A nanobody against a DUF2914 domain-containing protein

The target, a DUF2914 domain-containing protein from Desulfobacterales, possibly a single domain of it: MIVICALLCTGLLFIDPYKGNAQPPDVVLSHAVICESIQSYQPVNPAVVFSMARGEVFCFSHFDPVRIKTPIFHKWYKQDKLIFTMRLVLTPPNWSSFSRIQLRDADKGPWRVEIQDVDGNRLKTLRFSITD

The starting binder, a 121-residue nanobody: QVQLVESGGGSVQAGGSLRLSCAASGYTSSYDVMAWFRQAPGKGDERVAVINFEVNYTNYADSVKGRFTISQDNAKNTVYLQMNSLKPEDTALYYCASRDLSGPQQPPWNWGQGTQVTVSS

A model of the two together, with the target as the first chain:
Amino acid sequence: MIVICALLCTGLLFIDPYKGNAQPPDVVLSHAVICESIQSYQPVNPAVVFSMARGEVFCFSHFDPVRIKTPIFHKWYKQDKLIFTMRLVLTPPNWSSFSRIQLRDADKGPWRVEIQDVDGNRLKTLRFSITD
Amino acid sequence: QVQLVESGGGSVQAGGSLRLSCAASGYTSSYDVMAWFRQAPGKGDERVAVINFEVNYTNYADSVKGRFTISQDNAKNTVYLQMNSLKPEDTALYYCASRDLSGPQQPPWNWGQGTQVTVSS
């Protein structure tokens, strides 16, 4: 859909970093994980199952390139219910950032973090679970 | 089924102003994102302005920052694009677009038909 009218192309696509005019996206998610901790802006012990005993869980994301200063969002869901949204401002030329939750008694079960840009594109969904 | 109808386009001299309107019809309460796009002759689409209500964020393309303002009528269903200090390069067909982010899949943009803006020097 390189030279075709972008209206036709974008009406069929959810994320279109190259819609119609072949413009590159402002931010590109290069790496994202759920992990046990963050050390020097690096994820430590990425996993998909985490123990309540750890007390907290992190979502890490790295964007490369970042072409403009702009936010992205970590949307945390517990059992498909949105719990909170963390706004994370990205700065060129690349950027790592993270958010976290503190774990409480009722937090066992399935979770996900959706990473979203300002246009509402869902860039990644990271699923994990909390157990004893 | 949301239908979007744009209005307020027309011809104006460089330096002038126009206000575009986008009226939404249909009965969905699920407007999470509203945006304005434009397509100049022989060029692809450019997203010129966006309001993301889900995360309370508004953004503009660099080419229009400081000149264009996106806004919403509190009576709901109408989104505006105030265009000031218009330049000949702003000449394009302008479209409004909406998204409903409630589903598990990435929904496509729901497009209007467009309204022509012509800026003469």

The site combines a strand surface, carrying the target's Pro71, Phe73, Lys75, Arg87 and Gln116, with a loop from Val118 to Arg122. The binder's CDR2 lies against the strands and CDR3 follows the loop, while CDR1 and the framework's Arg47 meet target Asp119. Numbering is sequential along each chain and follows no antibody scheme.

None of these binders has been made or tested, and all structures and outcomes are computed predictions. Each variant is compared with the parent sequence, the best design up to that point. Mutations are always in the binder.

1. V33N replaces a CDR1 valine that rests against target Asp119. The variant scores below the parent sequence and is dropped. It cannot be placed on the target with confidence, so there are no new contacts to read, but a polar amide may be a poor substitute for valine's compact, nonpolar surface.

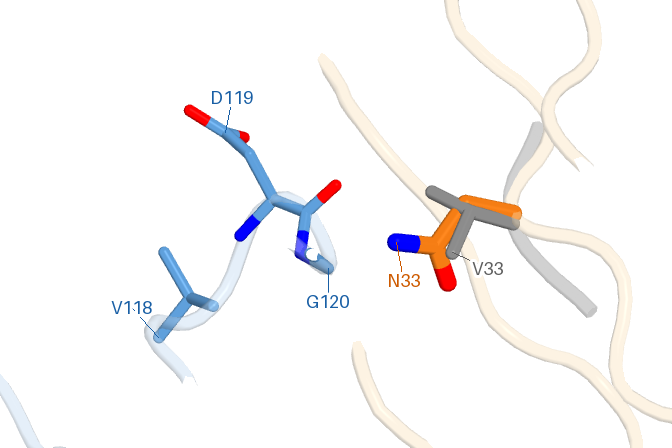
V33N, laid onto the earlier pose near target Val118, Asp119 and Gly120, with the old side chain gray, the new one orange and target residues blue. Here and below, any dashes link polar atoms that lie close in one sampled model; the text goes by what most predictions agree on, which may be fewer bonds.

2. Q106N shortens a CDR3 glutamine that lies against target Asn121 and hydrogen-bonds to the backbone of Arg122. It scores above the parent sequence and is carried forward. Asn106 preserves those interactions and also packs against Arg122, which suggests that the shorter amide sits more snugly along the loop.

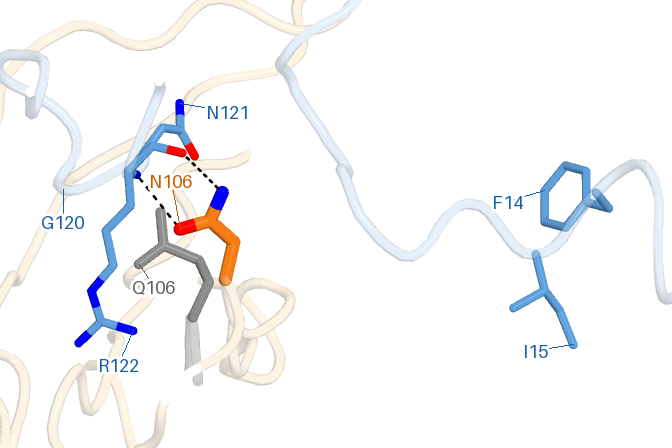
Q106N with target Phe14, Ile15, Gly120, Asn121 and Arg122.

3. E54D/N56D changes CDR2, where Glu54 forms a salt bridge with target Lys75 and a hydrogen bond to Gln116, and Asn56 has no regular partner. The pair scores above the parent sequence, and both mutations stay. Asp54 keeps the same partners and Asp56 finds none, so the contacts leave the gain unexplained. A less flexible acid or the extra negative charge could help, but neither mutation can be credited alone.

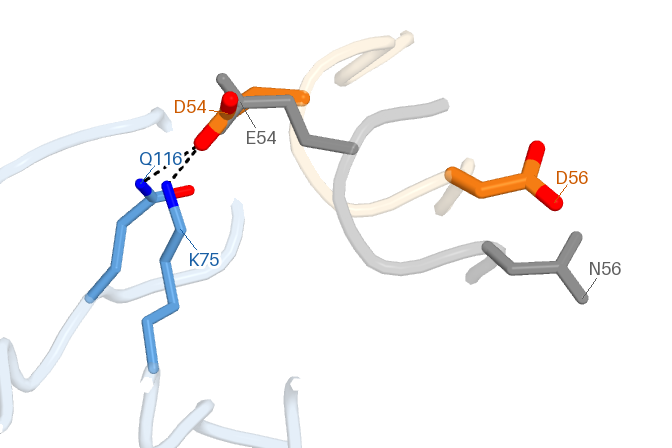
E54D/N56D with target Lys75 and Gln116.

4. R99K exchanges one basic residue for another in CDR3, where Arg99 hydrogen-bonds to target Asn121 and the backbone of Asp119. The variant scores about level with the parent sequence, which keeps its arginine. Lysine makes the same bonds, so a long, positively charged donor seems sufficient.

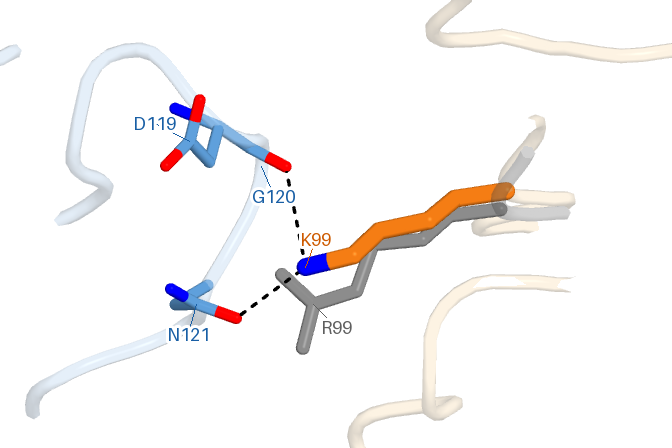
R99K with target Asp119, Gly120 and Asn121.

5. W109Y puts a smaller aromatic in place of the CDR3 tryptophan lying against target Asp119. This scores below the parent sequence, and Trp109 stays. Tyrosine only grazes target Tyr18 and Asp119, although binder Arg47 now packs against the aspartate. The broader indole probably fills this space better.

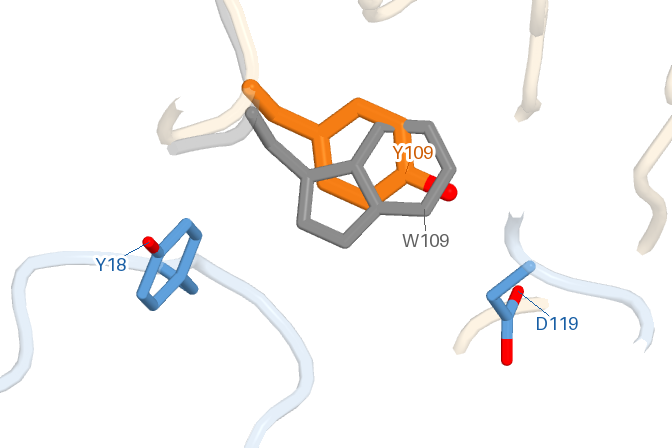
W109Y with target Tyr18 and Asp119.

6. S29F introduces a large ring at a CDR1 serine that has no persistent contact with the target. The variant scores much the same as the parent sequence and is not kept. Phe29 finds no partner either, and is presumably too far from the site to matter.

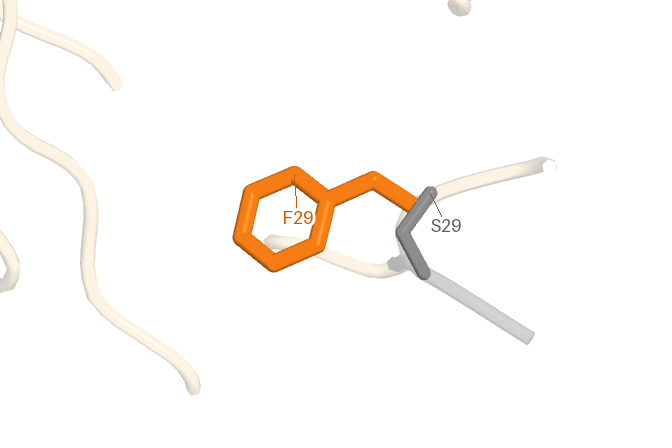
S29F, with no target residue close enough to be drawn.

7. Y57V removes a CDR2 ring that spreads across target Pro71, Phe73, Arg87 and Val118. Scoring above the parent sequence, the variant takes its place. Val57 touches only Phe73 and Val118, and binder Asn59 now packs against Val118 too. A smaller side chain may let CDR2 settle onto this hydrophobic patch, so touching more residues need not mean fitting better.

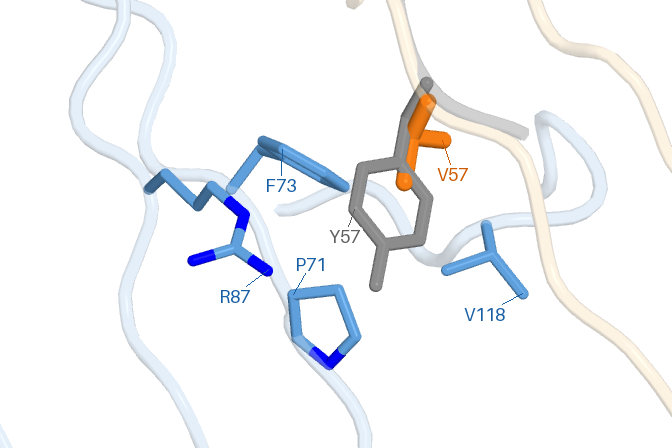
Y57V with target Pro71, Phe73, Arg87 and Val118.

8. N106L/W109R alters CDR3 at Asn106, which packs against target Asn121 and Arg122 and bonds to the latter's backbone, and at Trp109, which in this parent only brushes Asp119. The variant scores far below the parent sequence and is discarded. No reliable binding pose emerges. Leucine cannot hydrogen-bond through its side chain, and arginine puts a charge where an indole may support the loop; either or both could be responsible.

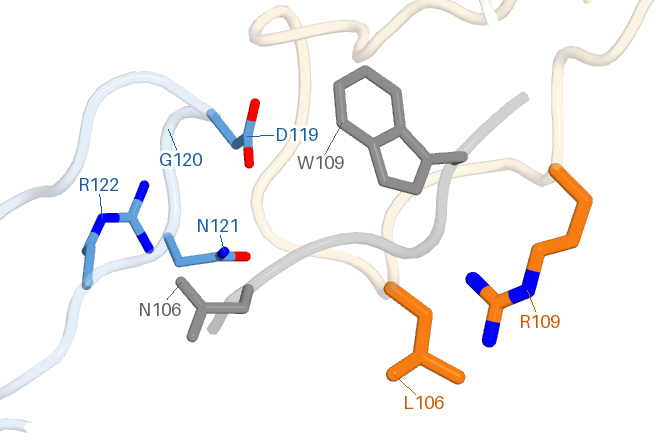
N106L/W109R, laid onto the earlier pose, with target Asp119, Gly120, Asn121 and Arg122.

9. L101F enlarges a CDR3 leucine that covers target Gly120 and bonds through its backbone to Arg122. It scores below the parent sequence, so leucine remains. The ring contacts Gly120 and Arg122, but the backbone hydrogen bond is gone. Glycine leaves the target's main chain exposed to close packing, and leucine's shape may suit that surface better than a rigid ring does.

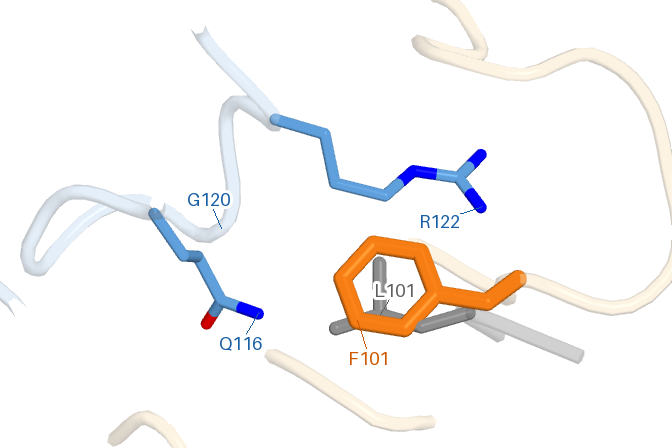
L101F with target Gln116, Gly120 and Arg122.

10. V55L lengthens the CDR2 valine that sits against target Phe73. The result scores below the parent sequence and is set aside. Leucine reaches Lys75 as well as Phe73, but binder Asn52 and Asp54 lose their hydrogen bonds to target Gln116. The extra bulk appears to disturb the polar network next door.

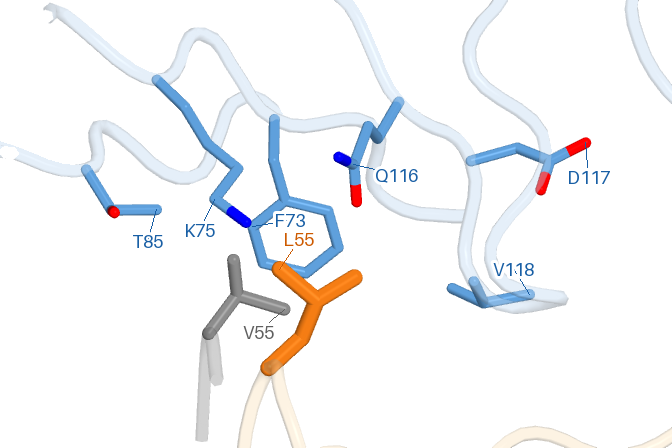
V55L with target Phe73, Lys75, Thr85, Gln116, Asp117 and Val118.

11. G103L adds a side chain to a CDR3 glycine whose backbone hydrogen-bonds to target Arg122. The variant scores on a par with the parent sequence, and glycine is retained. The backbone bond survives and leucine adds no contact, probably because it points away from the target.

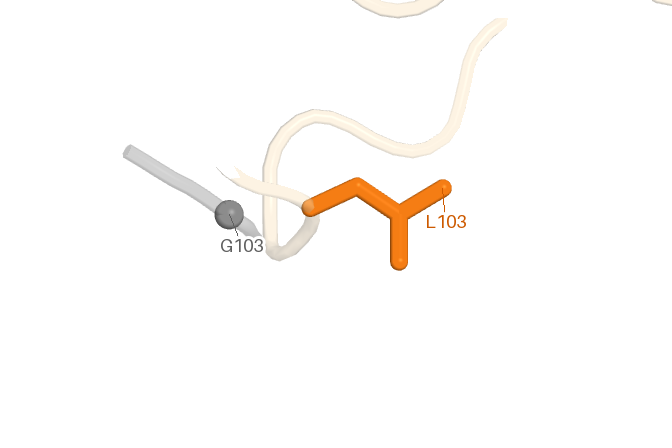
G103L, with the old binder laid onto the new pose and no target residue close enough to be drawn.

12. L101A trims the leucine that covers target Gly120 and makes a backbone bond to Arg122. This variant scores far below the parent sequence and goes no further. Alanine keeps the bond, and binder Ser102 adds a backbone bond to Arg122, but the packing on Gly120 disappears. Hydrophobic cover here evidently matters more than an added hydrogen bond.

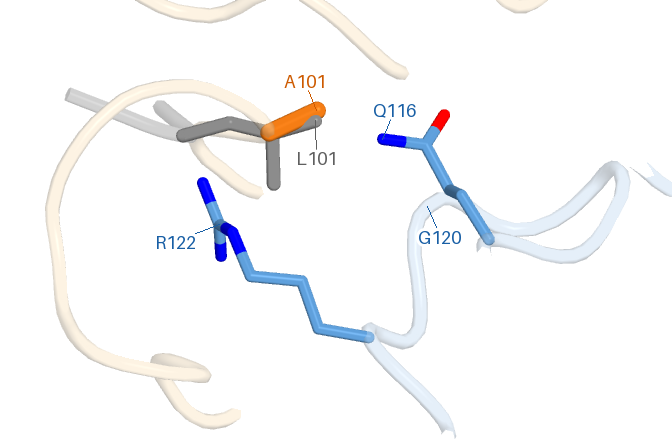
L101A with target Gln116, Gly120 and Arg122.

13. N59L replaces a CDR2 asparagine that hydrogen-bonds to target Thr70 and lies against Val118. The variant scores above the parent sequence and is adopted. Leucine gives up the Thr70 bond but stays on Val118, a natural partner for a nonpolar side chain. The binder's framework also engages further: the Asp45 backbone bonds to target Gln23, and Arg47 gains a salt bridge to Asp26 and packs against Asp119. The benefit may come from the local hydrophobic match, these more distant contacts, or both.

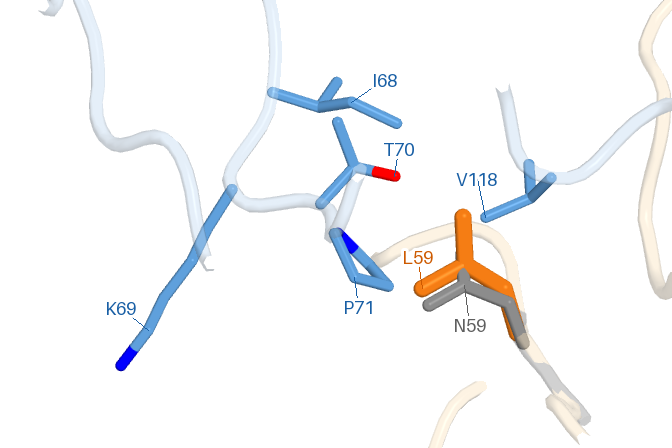
N59L, with the old binder laid onto the new pose, near target Ile68, Lys69, Thr70, Pro71 and Val118.

14. D54E/L101D restores glutamate where Asp54 engages target Lys75 and Gln116, and puts an acid in place of the leucine over Gly120. Together they score below the parent sequence, and neither is kept. Glu54 holds the salt bridge, but both it and binder Asn52 lack a bond to Gln116, while Asp101 makes no lasting contact. Uncovering Gly120 probably hurts, as it seemed to with alanine, although the two mutations cannot be separated.

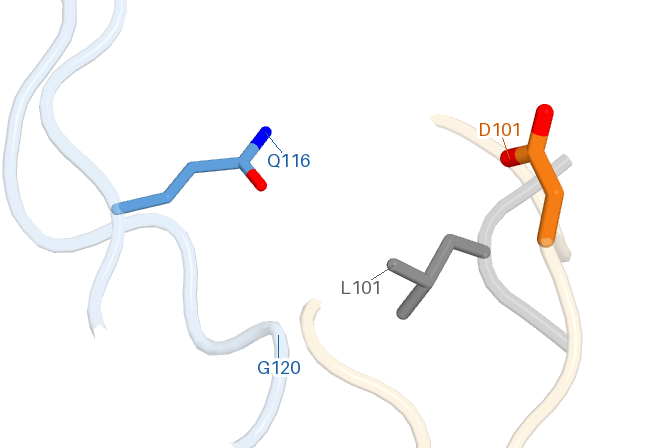
L101D with target Gln116 and Gly120.

15. V50I adds a carbon to a CDR2 valine that touches target Val118. It scores below the parent sequence, leaving Val50 in place. Isoleucine contacts Asp119 instead, binder Arg47 stops packing against that aspartate, and binder Leu59 picks up target Pro71. Even this small addition seems to crowd the fit around the target's loop.

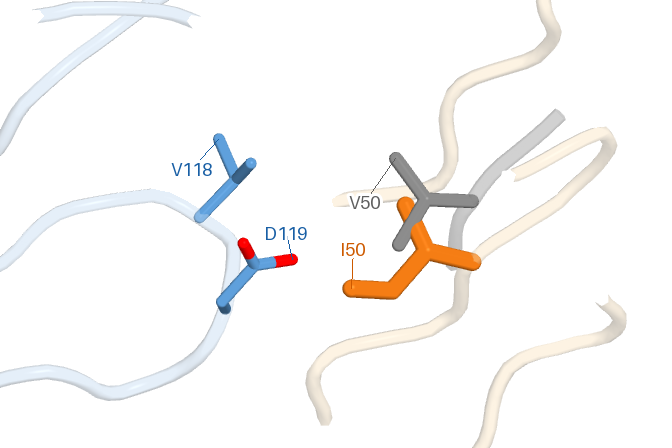
V50I with target Val118 and Asp119.

16. N106V removes the amide that lies along target Asn121 and Arg122 and bonds to the Arg122 backbone. The variant scores roughly even with the parent sequence, which is unchanged. Valine retains only the packing against Arg122. The hydrogen bond therefore looks dispensable, and compact size may be what this position favors.

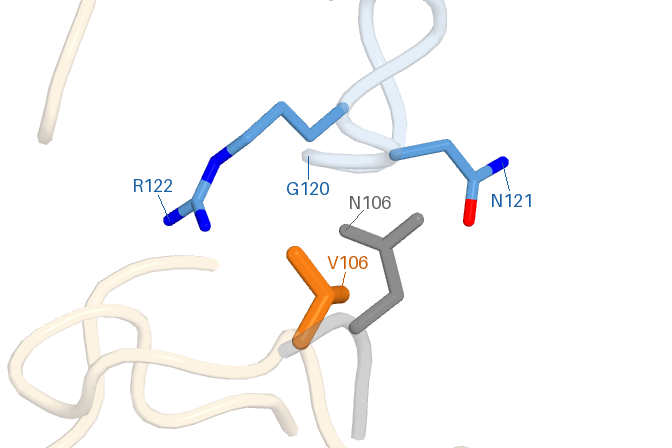
N106V with target Gly120, Asn121 and Arg122.

17. V33S places a small hydroxyl side chain where the CDR1 valine meets target Asp119. The variant scores far below the parent sequence and is rejected. Serine hardly reaches Asp119, and binder Asn52 and Asp54 lose their bonds to Gln116. Taken with the asparagine result, this suggests that valine's nonpolar bulk helps seat the loop and position CDR2, even though its partner is charged.

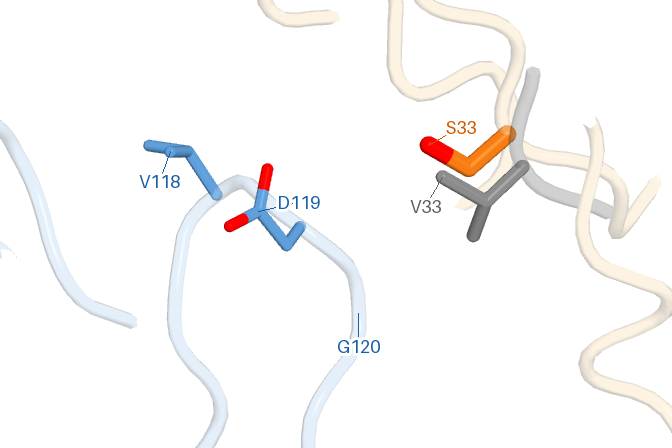
V33S with target Val118, Asp119 and Gly120.

18. R99T/N106D changes Arg99, which bonds to target Asn121 and the Asp119 backbone, along with Asn106, which lies against Asn121 and Arg122 and bonds to the Arg122 backbone. The combination scores far below the parent sequence and is dropped. Its placement on the target is too uncertain to interpret. Threonine is probably too short to reach arginine's partners, and aspartate may be repelled by backbone carbonyls, but the share of each is unknown.

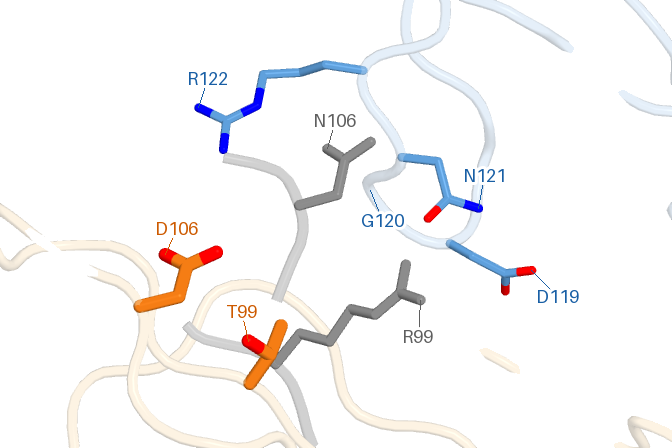
R99T/N106D, laid onto the earlier pose, with target Asp119, Gly120, Asn121 and Arg122.

The best design overall is variant 13, which carries E54D/N56D/Y57V/N59L/Q106N. It scores far above the starting binder, and its interface is predicted with confidence.

Its sequence: QVQLVESGGGSVQAGGSLRLSCAASGYTSSYDVMAWFRQAPGKGDERVAVINFDVDVTLYADSVKGRFTISQDNAKNTVYLQMNSLKPEDTALYYCASRDLSGPQNPPWNWGQGTQVTVSS

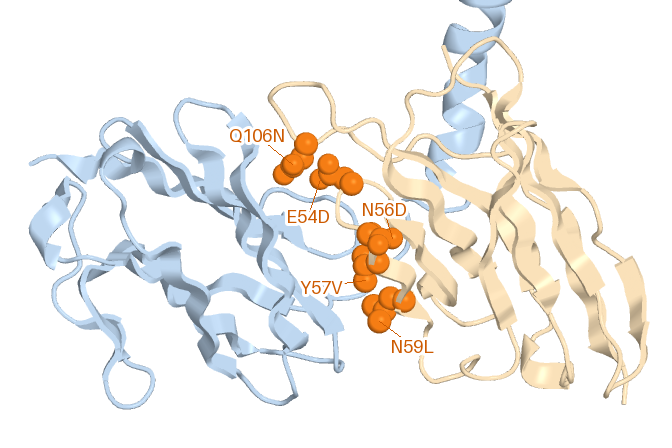
The final complex, with the target pale blue, the binder pale orange and the side chains that differ from the start as orange spheres.

The predictions favor a binder that fits closely around the target's Val118 to Arg122 loop. On the binder, that means Val33 and Trp109 against Asp119, Leu101 over Gly120, and a long basic side chain, arginine or lysine, at position 99. Position 106 does best with a compact, neutral residue such as asparagine or valine. CDR3 backbone bonds hold target Arg122, while binder Arg47 pairs with Asp119 and Asp26.

Against target Phe73 and Val118, the predictions prefer modest aliphatic side chains: valine at binder positions 50, 55 and 57, and leucine at 59. Beside these, binder Asn52 and an acid at 54 supply the polar contacts to target Gln116 and Lys75, with Asp54 favored in combination with Asp56.

The changes to avoid, on this computed evidence, are polar residues at binder position 33, extra bulk at 50 or 55, replacement of Trp109, and a smaller, aromatic or probably acidic residue at 101. Losing the bonds to target Gln116 is a recurring warning sign, and large side chains at binder positions 29 and 103 bring no predicted benefit.